Researcher: The target is a cell wall hydrolase from Nitrosomonas: MGFRSQILVTSLAAICVLNRTASALEVKATRQSAVLDCNVVRRDETICLACNIYFEARGESLRTQTKVARVTLERLDNPAYPRTLCGVVWQPHQFSWTRDGKTDKVYDGDAWARALFLAGTMISDHRFGNKYINSDKAMNGVLWCHSKKVKPKWSHKMRPHVTDGGHIFYRKR

The starting design is a 65-residue minibinder: MSKKEDKLVLELAKVLKKEKPKGNKSKEEIKEILRKKAKERAEKHGIKDKEEVQDILELFFRAVD

Computed backbone of the complex, before any changes:
Amino acid sequence: MGFRSQILVTSLAAICVLNRTASALEVKATRQSAVLDCNVVRRDETICLACNIYFEARGESLRTQTKVARVTLERLDNPAYPRTLCGVVWQPHQFSWTRDGKTDKVYDGDAWARALFLAGTMISDHRFGNKYINSDKAMNGVLWCHSKKVKPKWSHKMRPHVTDGGHIFYRKR
Amino acid sequence: MSKKEDKLVLELAKVLKKEKPKGNKSKEEIKEILRKKAKERAEKHGIKDKEEVQDILELFFRAVD
Repeated sequence: MGFRSQILVTSLAAICVLNRTASALEVKATRQSAVLDCNVVRRDETICLACNIYFEARGESLRTQTKVARVTLERLDNPAYPRTLCGVVWQPHQFSWTRDGKTDKVYDGDAWARALFLAGTMISDHRFGNKYINSDKAMNGVLWCHSKKVKPKWSHKMRPHVTDGGHIFYRKR
Repeated sequence: MSKKEDKLVLELAKVLKKEKPKGNKSKEEIKEILRKKAKERAEKHGIKDKEEVQDILELFFRAVD
């Protein structure tokens, strides 16, 4: 609903602001302008969820991205976790991408638009009890996931519950 | 997953932005427009993962509902 406007704003924000003044030297280096800096935008729940999808799961299938985002929503519903989406996403030590404030910048505008649209849809589904994205009962109570490329210490004591794409998902038994 | 599937999402978002505010079509008519567009653009982009295309389409169907 409102996320379509955010898609357009995101696209406009990707336009490089040419600076022909004395500051042009700071911008002309071989860098693309960031679409946004997730570390600066930490109060918009759709942006927070989209940032998590982008950094945790960009390049994954939509199905895998949906499961990664669902973990965040399961945490939001769990009283042991913060009560806001941004609180859950930025909770210390939960998502490795949040520890490096220097690299929380989004550069892939197409991947960002997808993450943003998915985040907006999943938040709407969560709020209104829709059947599709939040209906996957296999994801009920799933509070942890990681990329197959890493083996976090906490995962050594847990059995994988679901594996999808490049991610492994866990719940308590 | 490639930039091709990401571009498909952008193209379907444009369709939804154009059609939904008009209010002159039922939800099912908008879904049919989205279905036809997804088939056309997936073919044009050479997207081989038909399951991913269907998952993307279902995402947009939920946005219509």

Where does it sit?

Modeller: On a mostly helical site, where the target's Leu62, Phe117, Leu118, Thr121 and Ile133 form a largely nonpolar patch bordered by Arg63, Asp110, Arg114 and Asp125. The binder's third helix lays Leu59 on that patch and forms salt bridges around it, while its first helix rests near the target's Asp110 and Arg114. Every structure and binding effect here may be plausible, but each is computed, not measured.

Researcher: What does Asp6 to Glu, in the binder's first helix, do?

Modeller: It ranks lower. Asp6 packs against the target's Asp110 and forms a salt bridge with Arg114, close to the like-charged Asp108. Glu keeps the charge but reaches farther, which may fit this spot poorly. The variant has no reliable pose to confirm that.

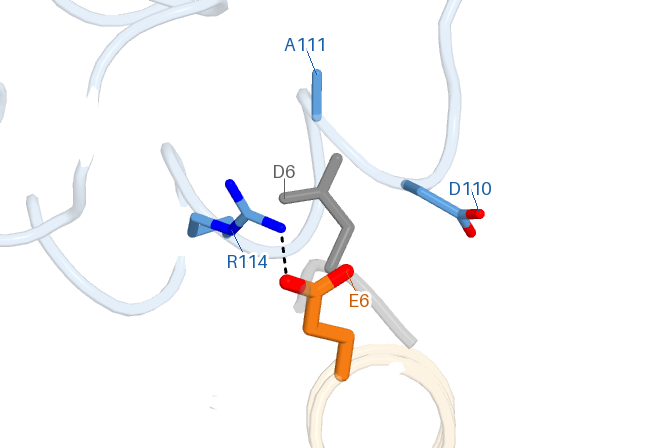
Asp6 to Glu beside the target's Asp110, Ala111 and Arg114, with the old side chain gray, the new one orange and target residues blue. Dashes in these pictures mark polar contacts in a single prediction; only those that persist from model to model count as bonds in the text.

Researcher: And Arg41 to Ile, in the second helix?

Modeller: That ranks far higher and becomes the current lead. Neither side chain holds a target contact, and the binder even loses Glu51's salt bridge to the target's Arg63 and Leu59's packing on Leu118. The contacts don't explain the gain; Ile may help the binder's own fold.

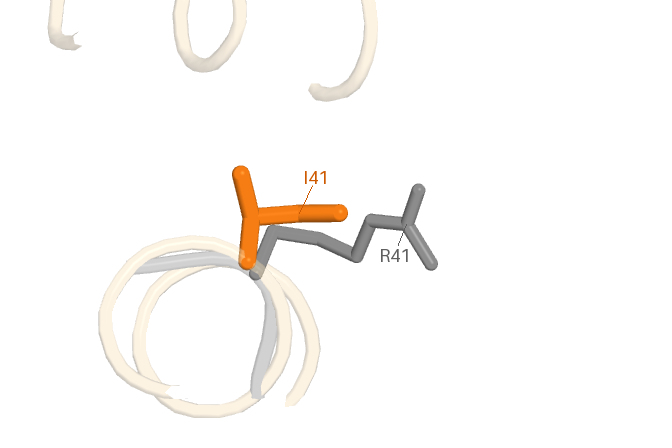
Arg41 to Ile, with the old binder laid onto the new pose and no target residue close enough to draw.

Researcher: What about Asp6 to His, Ala13 to Phe and Leu59 to Gln together?

Modeller: They rank far lower, and the placement becomes uncertain. His gives up the charge pairing with the target's Arg114, and Phe adds bulk where Ala only grazes the target's Leu18 and Thr21. Gln puts a polar amide where Leu meets the target's Leu62, Phe117 and Thr121. Any of these could be costly.

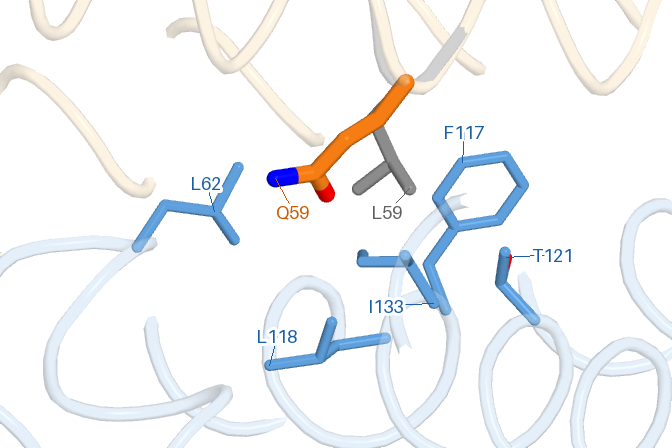
Leu59 to Gln, overlaid on the earlier pose, among the target's Leu62, Phe117, Leu118, Thr121 and Ile133.

Researcher: Suppose the first helix takes Asp6 to Pro, Leu10 to Thr and Leu16 to Pro.

Modeller: The result ranks far lower, with no dependable pose. In the current lead, Leu10 and Leu16 rest on the target's Leu25 and Leu18, and Asp6 pairs with its Arg114. Proline cannot donate a backbone hydrogen bond, so the helix itself probably suffers.

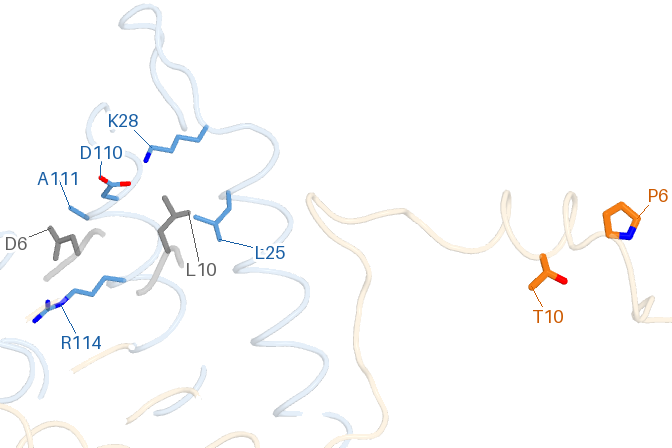
Asp6 to Pro and Leu10 to Thr, overlaid on the earlier pose, near the target's Leu25, Asp110 and Arg114.

Researcher: How do Val9 to Phe, Ala13 to Met and the loop mutation Asn24 to Asp fare?

Modeller: They rank higher and are carried forward. Val9 packs only on the target's Arg114, whereas Phe also reaches Phe117. Met13 settles against the target's Ala113 and Phe117, and position 24 stays off the interface. The binder's Leu16 also meets Phe117, and Glu51 regains its salt bridge. Fuller nonpolar coverage plausibly helps, though no single mutation can take the credit.

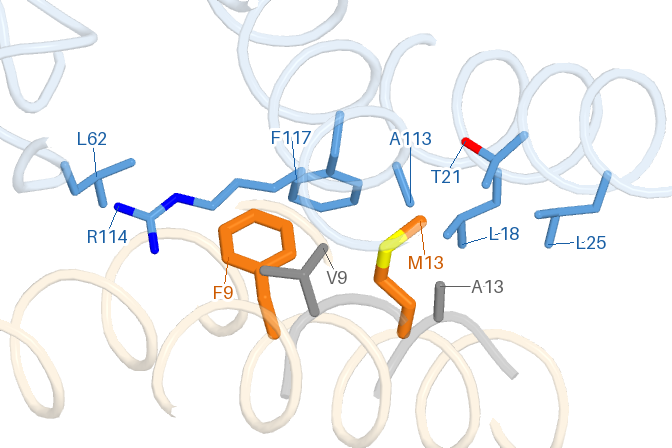
Val9 to Phe and Ala13 to Met, with target residues including Ala113, Arg114 and Phe117.

Researcher: What happens with Phe60 to Ala, in the third helix?

Modeller: It ranks higher, giving a new current lead. Phe60 packs on the target's Phe117, and Ala loses that contact, while the binder's Met13 and Leu16 also leave the target. In exchange, the binder's Arg62 packs on Phe117 and Thr121, and Asp6 on Ala111. Removing the ring may let the helices seat differently.

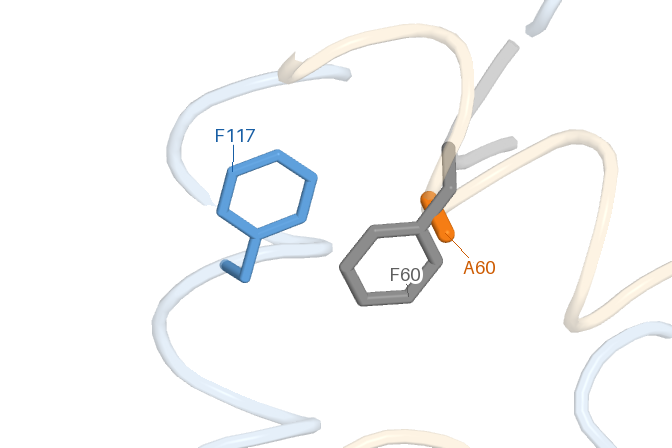
Phe60 to Ala beside the target's Phe117.

Researcher: Take Lys3 to Gln, Glu52 to Val and Leu59 to Val.

Modeller: That combination ranks far lower and has no trustworthy pose. Lys3 hydrogen-bonds to the backbone of the target's Gly59, and Glu52 engages the target's Leu62 backbone and Arg114. Val can make neither of those Glu bonds, and at position 59 it may be too short to cover the nonpolar patch.

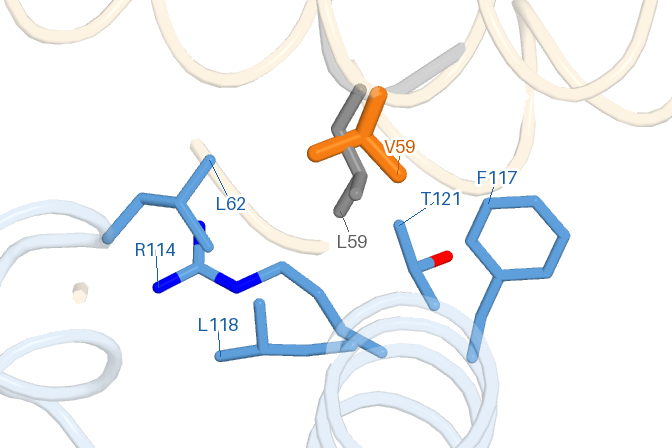
Leu59 to Val, overlaid on the earlier pose, facing the target's Leu62, Phe117, Leu118 and Thr121.

Researcher: What of Asp6 to Asn, Leu16 to Val and His45 to Leu?

Modeller: This step ranks higher, and all three join the current lead. Asn6 still packs on the target's Asp110 and Ala111, and trades the Arg114 salt bridge for a hydrogen bond. Losing the charge may relieve repulsion from the target's Asp108. Positions 16 and 45 make no lasting target contact but could contribute indirectly. The binder's Ser2, Met13 and Leu59 gain packing on Gly59, Phe117 and Ile133, respectively.

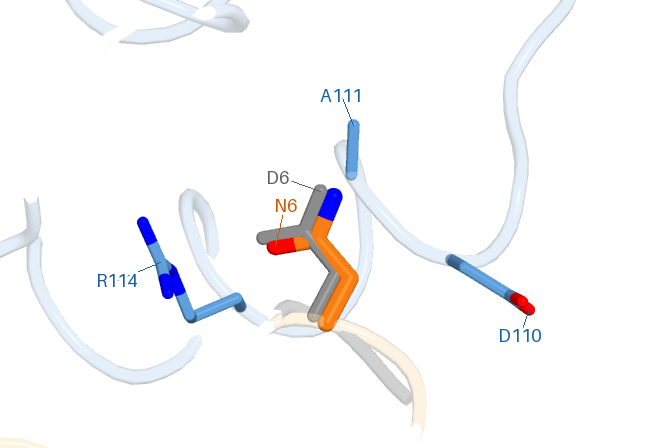
Asp6 to Asn beside the target's Asp110, Ala111 and Arg114.

Researcher: And Glu5 to Gln, Phe9 to Tyr and Ala63 to Arg?

Modeller: Far lower in rank, with the pose in doubt. Glu5 only brushes the target's Arg114, but Phe9 and Ala63 both lie against its Phe117. A new hydroxyl or a long, charged side chain could be hard to accommodate there.

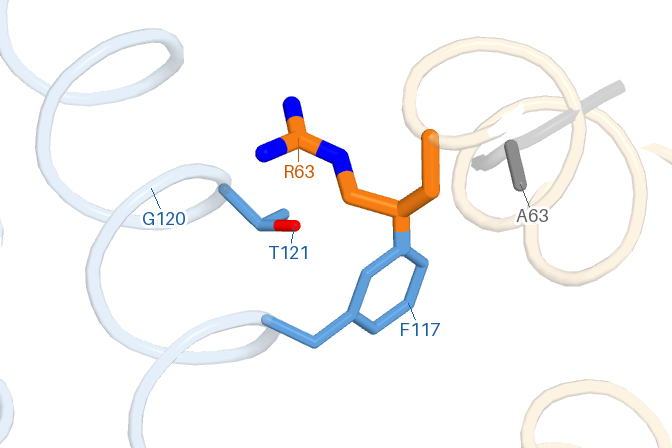
Ala63 to Arg near the target's Phe117, Gly120 and Thr121.

Researcher: How about Ser2 to Thr, Phe9 to Val and Glu58 to Asn?

Modeller: These rank far lower. Thr2 still touches the target's Gly59, Val9 still meets Arg114 and Phe117, and Asn58 loses only a glancing contact with Ile133. Elsewhere, the binder's Leu59 leaves Ile133 and its Arg62 leaves Phe117, while Leu10 gains the target's Ala113 and Arg62 its Tyr132. Thinner coverage of the patch may be part of the cost.

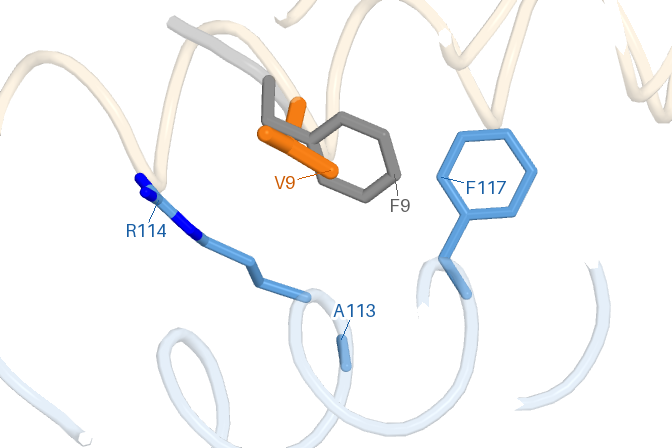
Phe9 to Val beside the target's Ala113, Arg114 and Phe117.

Researcher: What does Glu5 to Arg do alone?

Modeller: It ranks far lower, and no convincing pose emerges. Glu5 hardly touches the target, but it lies near the target's Arg114. Reversing its charge probably introduces repulsion, so even a marginal position can matter.

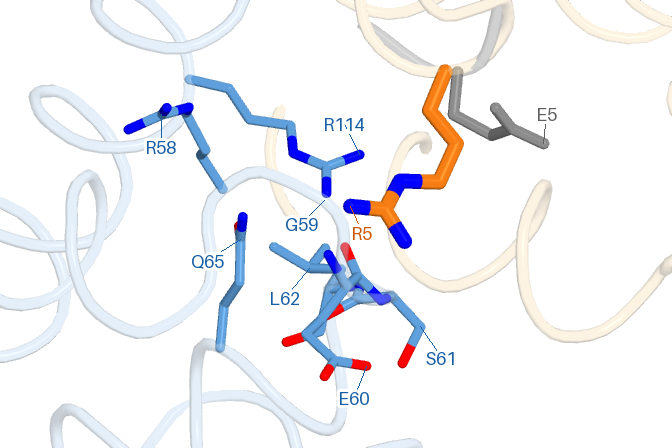
Glu5 to Arg, overlaid on the earlier pose, near the target's Arg114 and residues from Arg58 to Leu62.

Researcher: And Glu5 to Met with Phe9 to Tyr and Ile56 to Leu?

Modeller: The variant ranks far lower. Met5 makes no stable contact, and Tyr9 keeps the target's Arg114 but loses Phe117, as does the binder's Met13. Leu56 packs more fully on the target's Leu62, though Glu52 loses its hydrogen bond there. New backbone bonds from the binder's Met1 to the target's Gly59 and Glu60 apparently don't compensate.

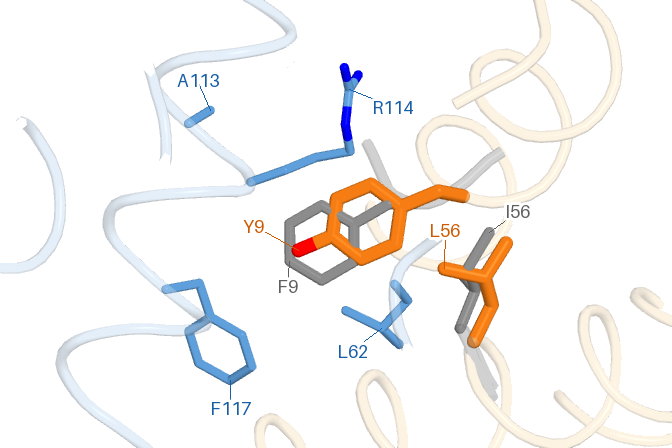
Phe9 to Tyr and Ile56 to Leu, with the target's Leu62, Ala113, Arg114 and Phe117.

Researcher: Consider Ser2 to Thr, Phe9 to Val and Leu59 to Glu.

Modeller: They rank far lower, without a credible pose. Ser2 rests on the target's Gly59, Phe9 on Arg114 and Phe117, and Leu59 spans the nonpolar patch. Burying a carboxylate there should be costly, but the other two mutations also appear in an earlier losing step, so Glu cannot be singled out.

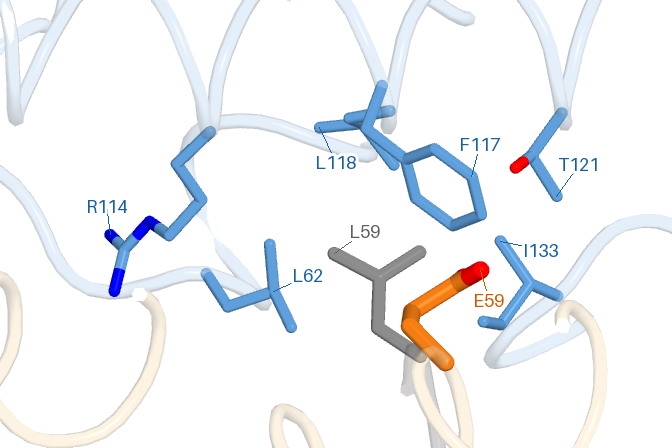
Leu59 to Glu, overlaid on the earlier pose, among the target's Leu62, Phe117, Leu118, Thr121 and Ile133.

Researcher: What about Phe9 to Leu by itself?

Modeller: It ranks lower. Leu touches the same target residues, Arg114 and Phe117, while the binder's Arg62 loses Phe117 and Glu52 adds packing on the target's Leu62. A flat aromatic ring probably suits those arginine and phenylalanine neighbours better than a branched chain.

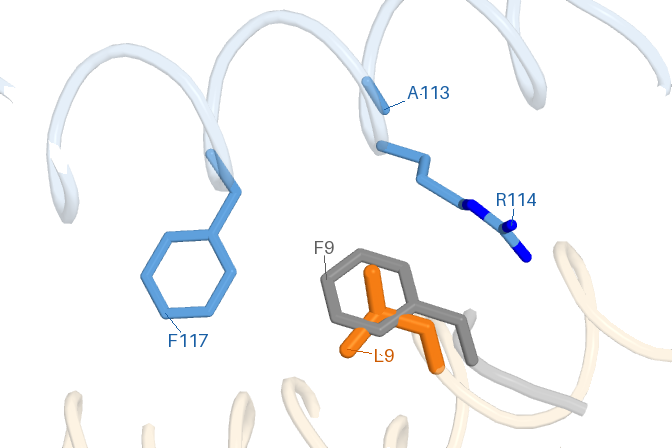
Phe9 to Leu beside the target's Ala113, Arg114 and Phe117.

Researcher: And Val16 to Ile, Pro21 to Phe and Lys50 to Leu?

Modeller: The rank is about the same, so the current lead stays. None of these positions engages the target before or after. The binder's Asp55 gains packing on the target's Arg63 and Leu59 loses Ile133, with little net effect.

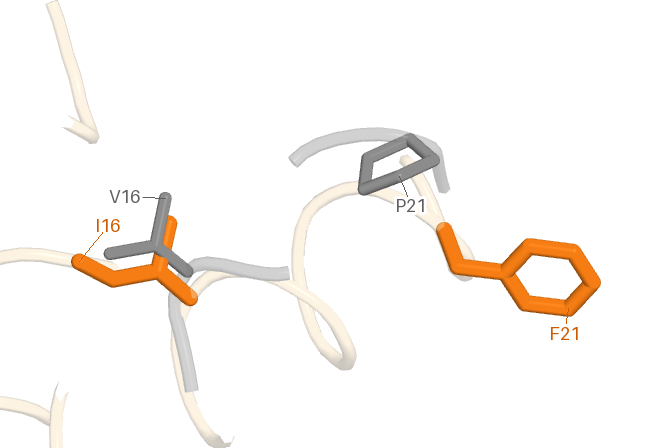
Val16 to Ile and Pro21 to Phe, with no target residue close enough to draw.

Researcher: How do Ser2 to Leu, Leu10 to Arg and Glu52 to Ile compare?

Modeller: They rank far lower. Leu2 still packs on the target's Gly59, and Arg10 turns packing on Asp110 into a salt bridge. Ile52 loses Glu's contacts with the target's Ser61, Leu62 and Arg114, though the binder's Glu5 picks up Ser61 and Arg114. The contacts leave the size of the drop unexplained.

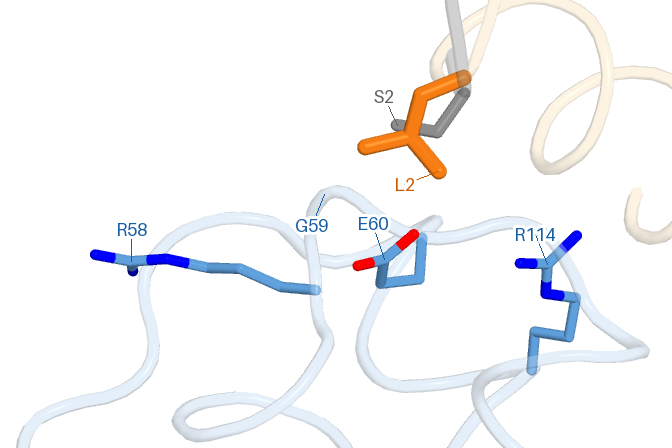
Ser2 to Leu near the target's Arg58, Gly59, Glu60 and Arg114.

Researcher: What does Leu10 to Asn give?

Modeller: An essentially level rank, so it is not kept. Where Leu packs on the target's Asp110, Asn hydrogen-bonds to both its side chain and its backbone, while the binder's Leu59 loses Ile133. This edge seems to accept either packing or neutral polar contact.

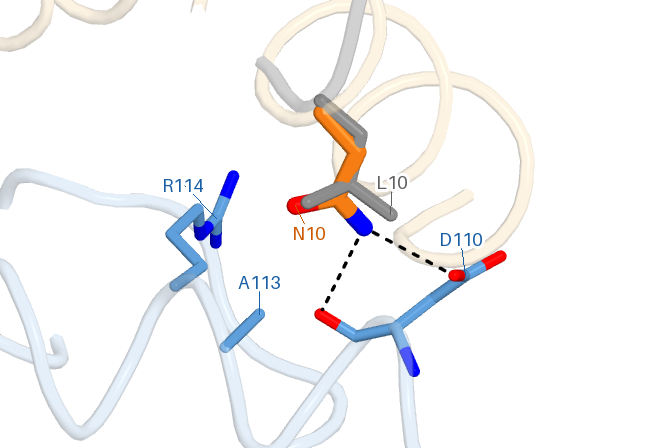
Leu10 to Asn beside the target's Asp110, Ala113 and Arg114.

Researcher: And Glu52 to Ile alone?

Modeller: It ranks about level, and the current lead stands. Ile again loses Glu's contacts, and the binder's Glu5 again takes over the target's Ser61 and Arg114, which may compensate. The earlier drop therefore points toward Leu2, Arg10 or the combination.

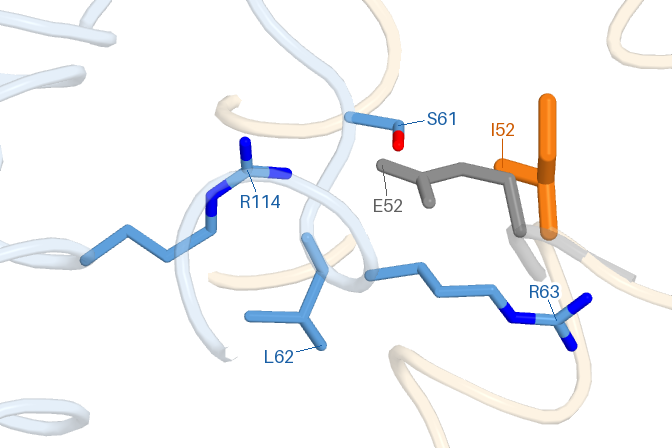
Glu52 to Ile near the target's Ser61, Leu62, Arg63 and Arg114.

Researcher: What about Met13 to Gln, Leu59 to Lys and Ala63 to Leu?

Modeller: That set ranks far lower, and its placement is unresolved. All three original side chains pack on the target's Phe117. Gln and Lys bring polarity and charge to a nonpolar surface, and Leu may crowd the space Ala occupies.

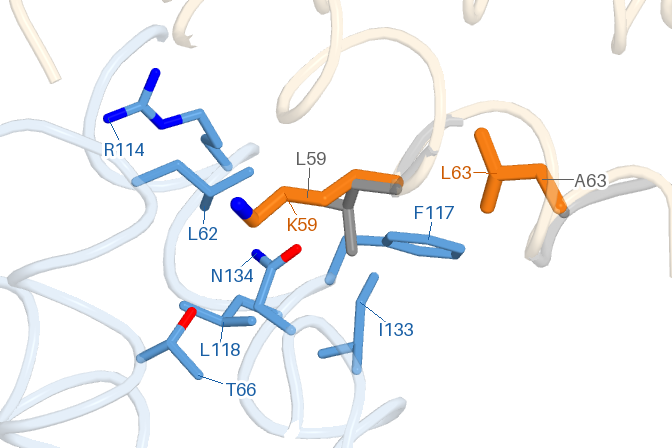
Leu59 to Lys and Ala63 to Leu, overlaid on the earlier pose, with target residues including Leu62, Phe117, Leu118 and Ile133.

Researcher: Which design is best overall?

Modeller: The current lead, which ranks far higher than the start and has a confidently predicted interface. It carries Asp6 to Asn, Val9 to Phe, Ala13 to Met, Leu16 to Val, Asn24 to Asp, Arg41 to Ile, His45 to Leu and Phe60 to Ala.

Its sequence is: MSKKENKLFLELMKVVKKEKPKGDKSKEEIKEILRKKAKEIAEKLGIKDKEEVQDILELAFRAVD

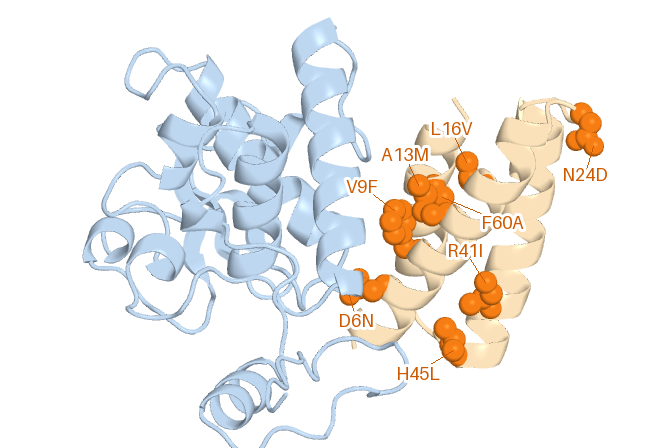
The whole final complex, with the target pale blue, the binder pale orange and side chains that differ from the start as orange spheres.

Researcher: So what does this target want from a binder?

Modeller: The predictions favor nonpolar coverage around the target's Phe117, supplied by the binder's Phe9, Met13, Leu59 and Ala63. Phe beats Leu at position 9, and Ala beats Phe at 60. Leu59 spans the patch, and every variant replacing it ranks far lower, although none changes it alone.

Around the rim, they favor complementary polar groups. The binder's Glu51 and Asp55 pair with the target's Arg63, and its Arg62 with the target's Asp125. The target's Arg114 takes a hydrogen bond from contact with the binder's neutral Asn6 and a salt bridge from Glu52, or from Glu5 instead. Position 10 tolerates Leu or Asn. Away from the interface, Ile is strongly preferred to Arg at 41.

They argue against Arg at binder position 5 and Glu at 6 and, less directly, against prolines within the first helix and polar or charged replacements on the nonpolar patch.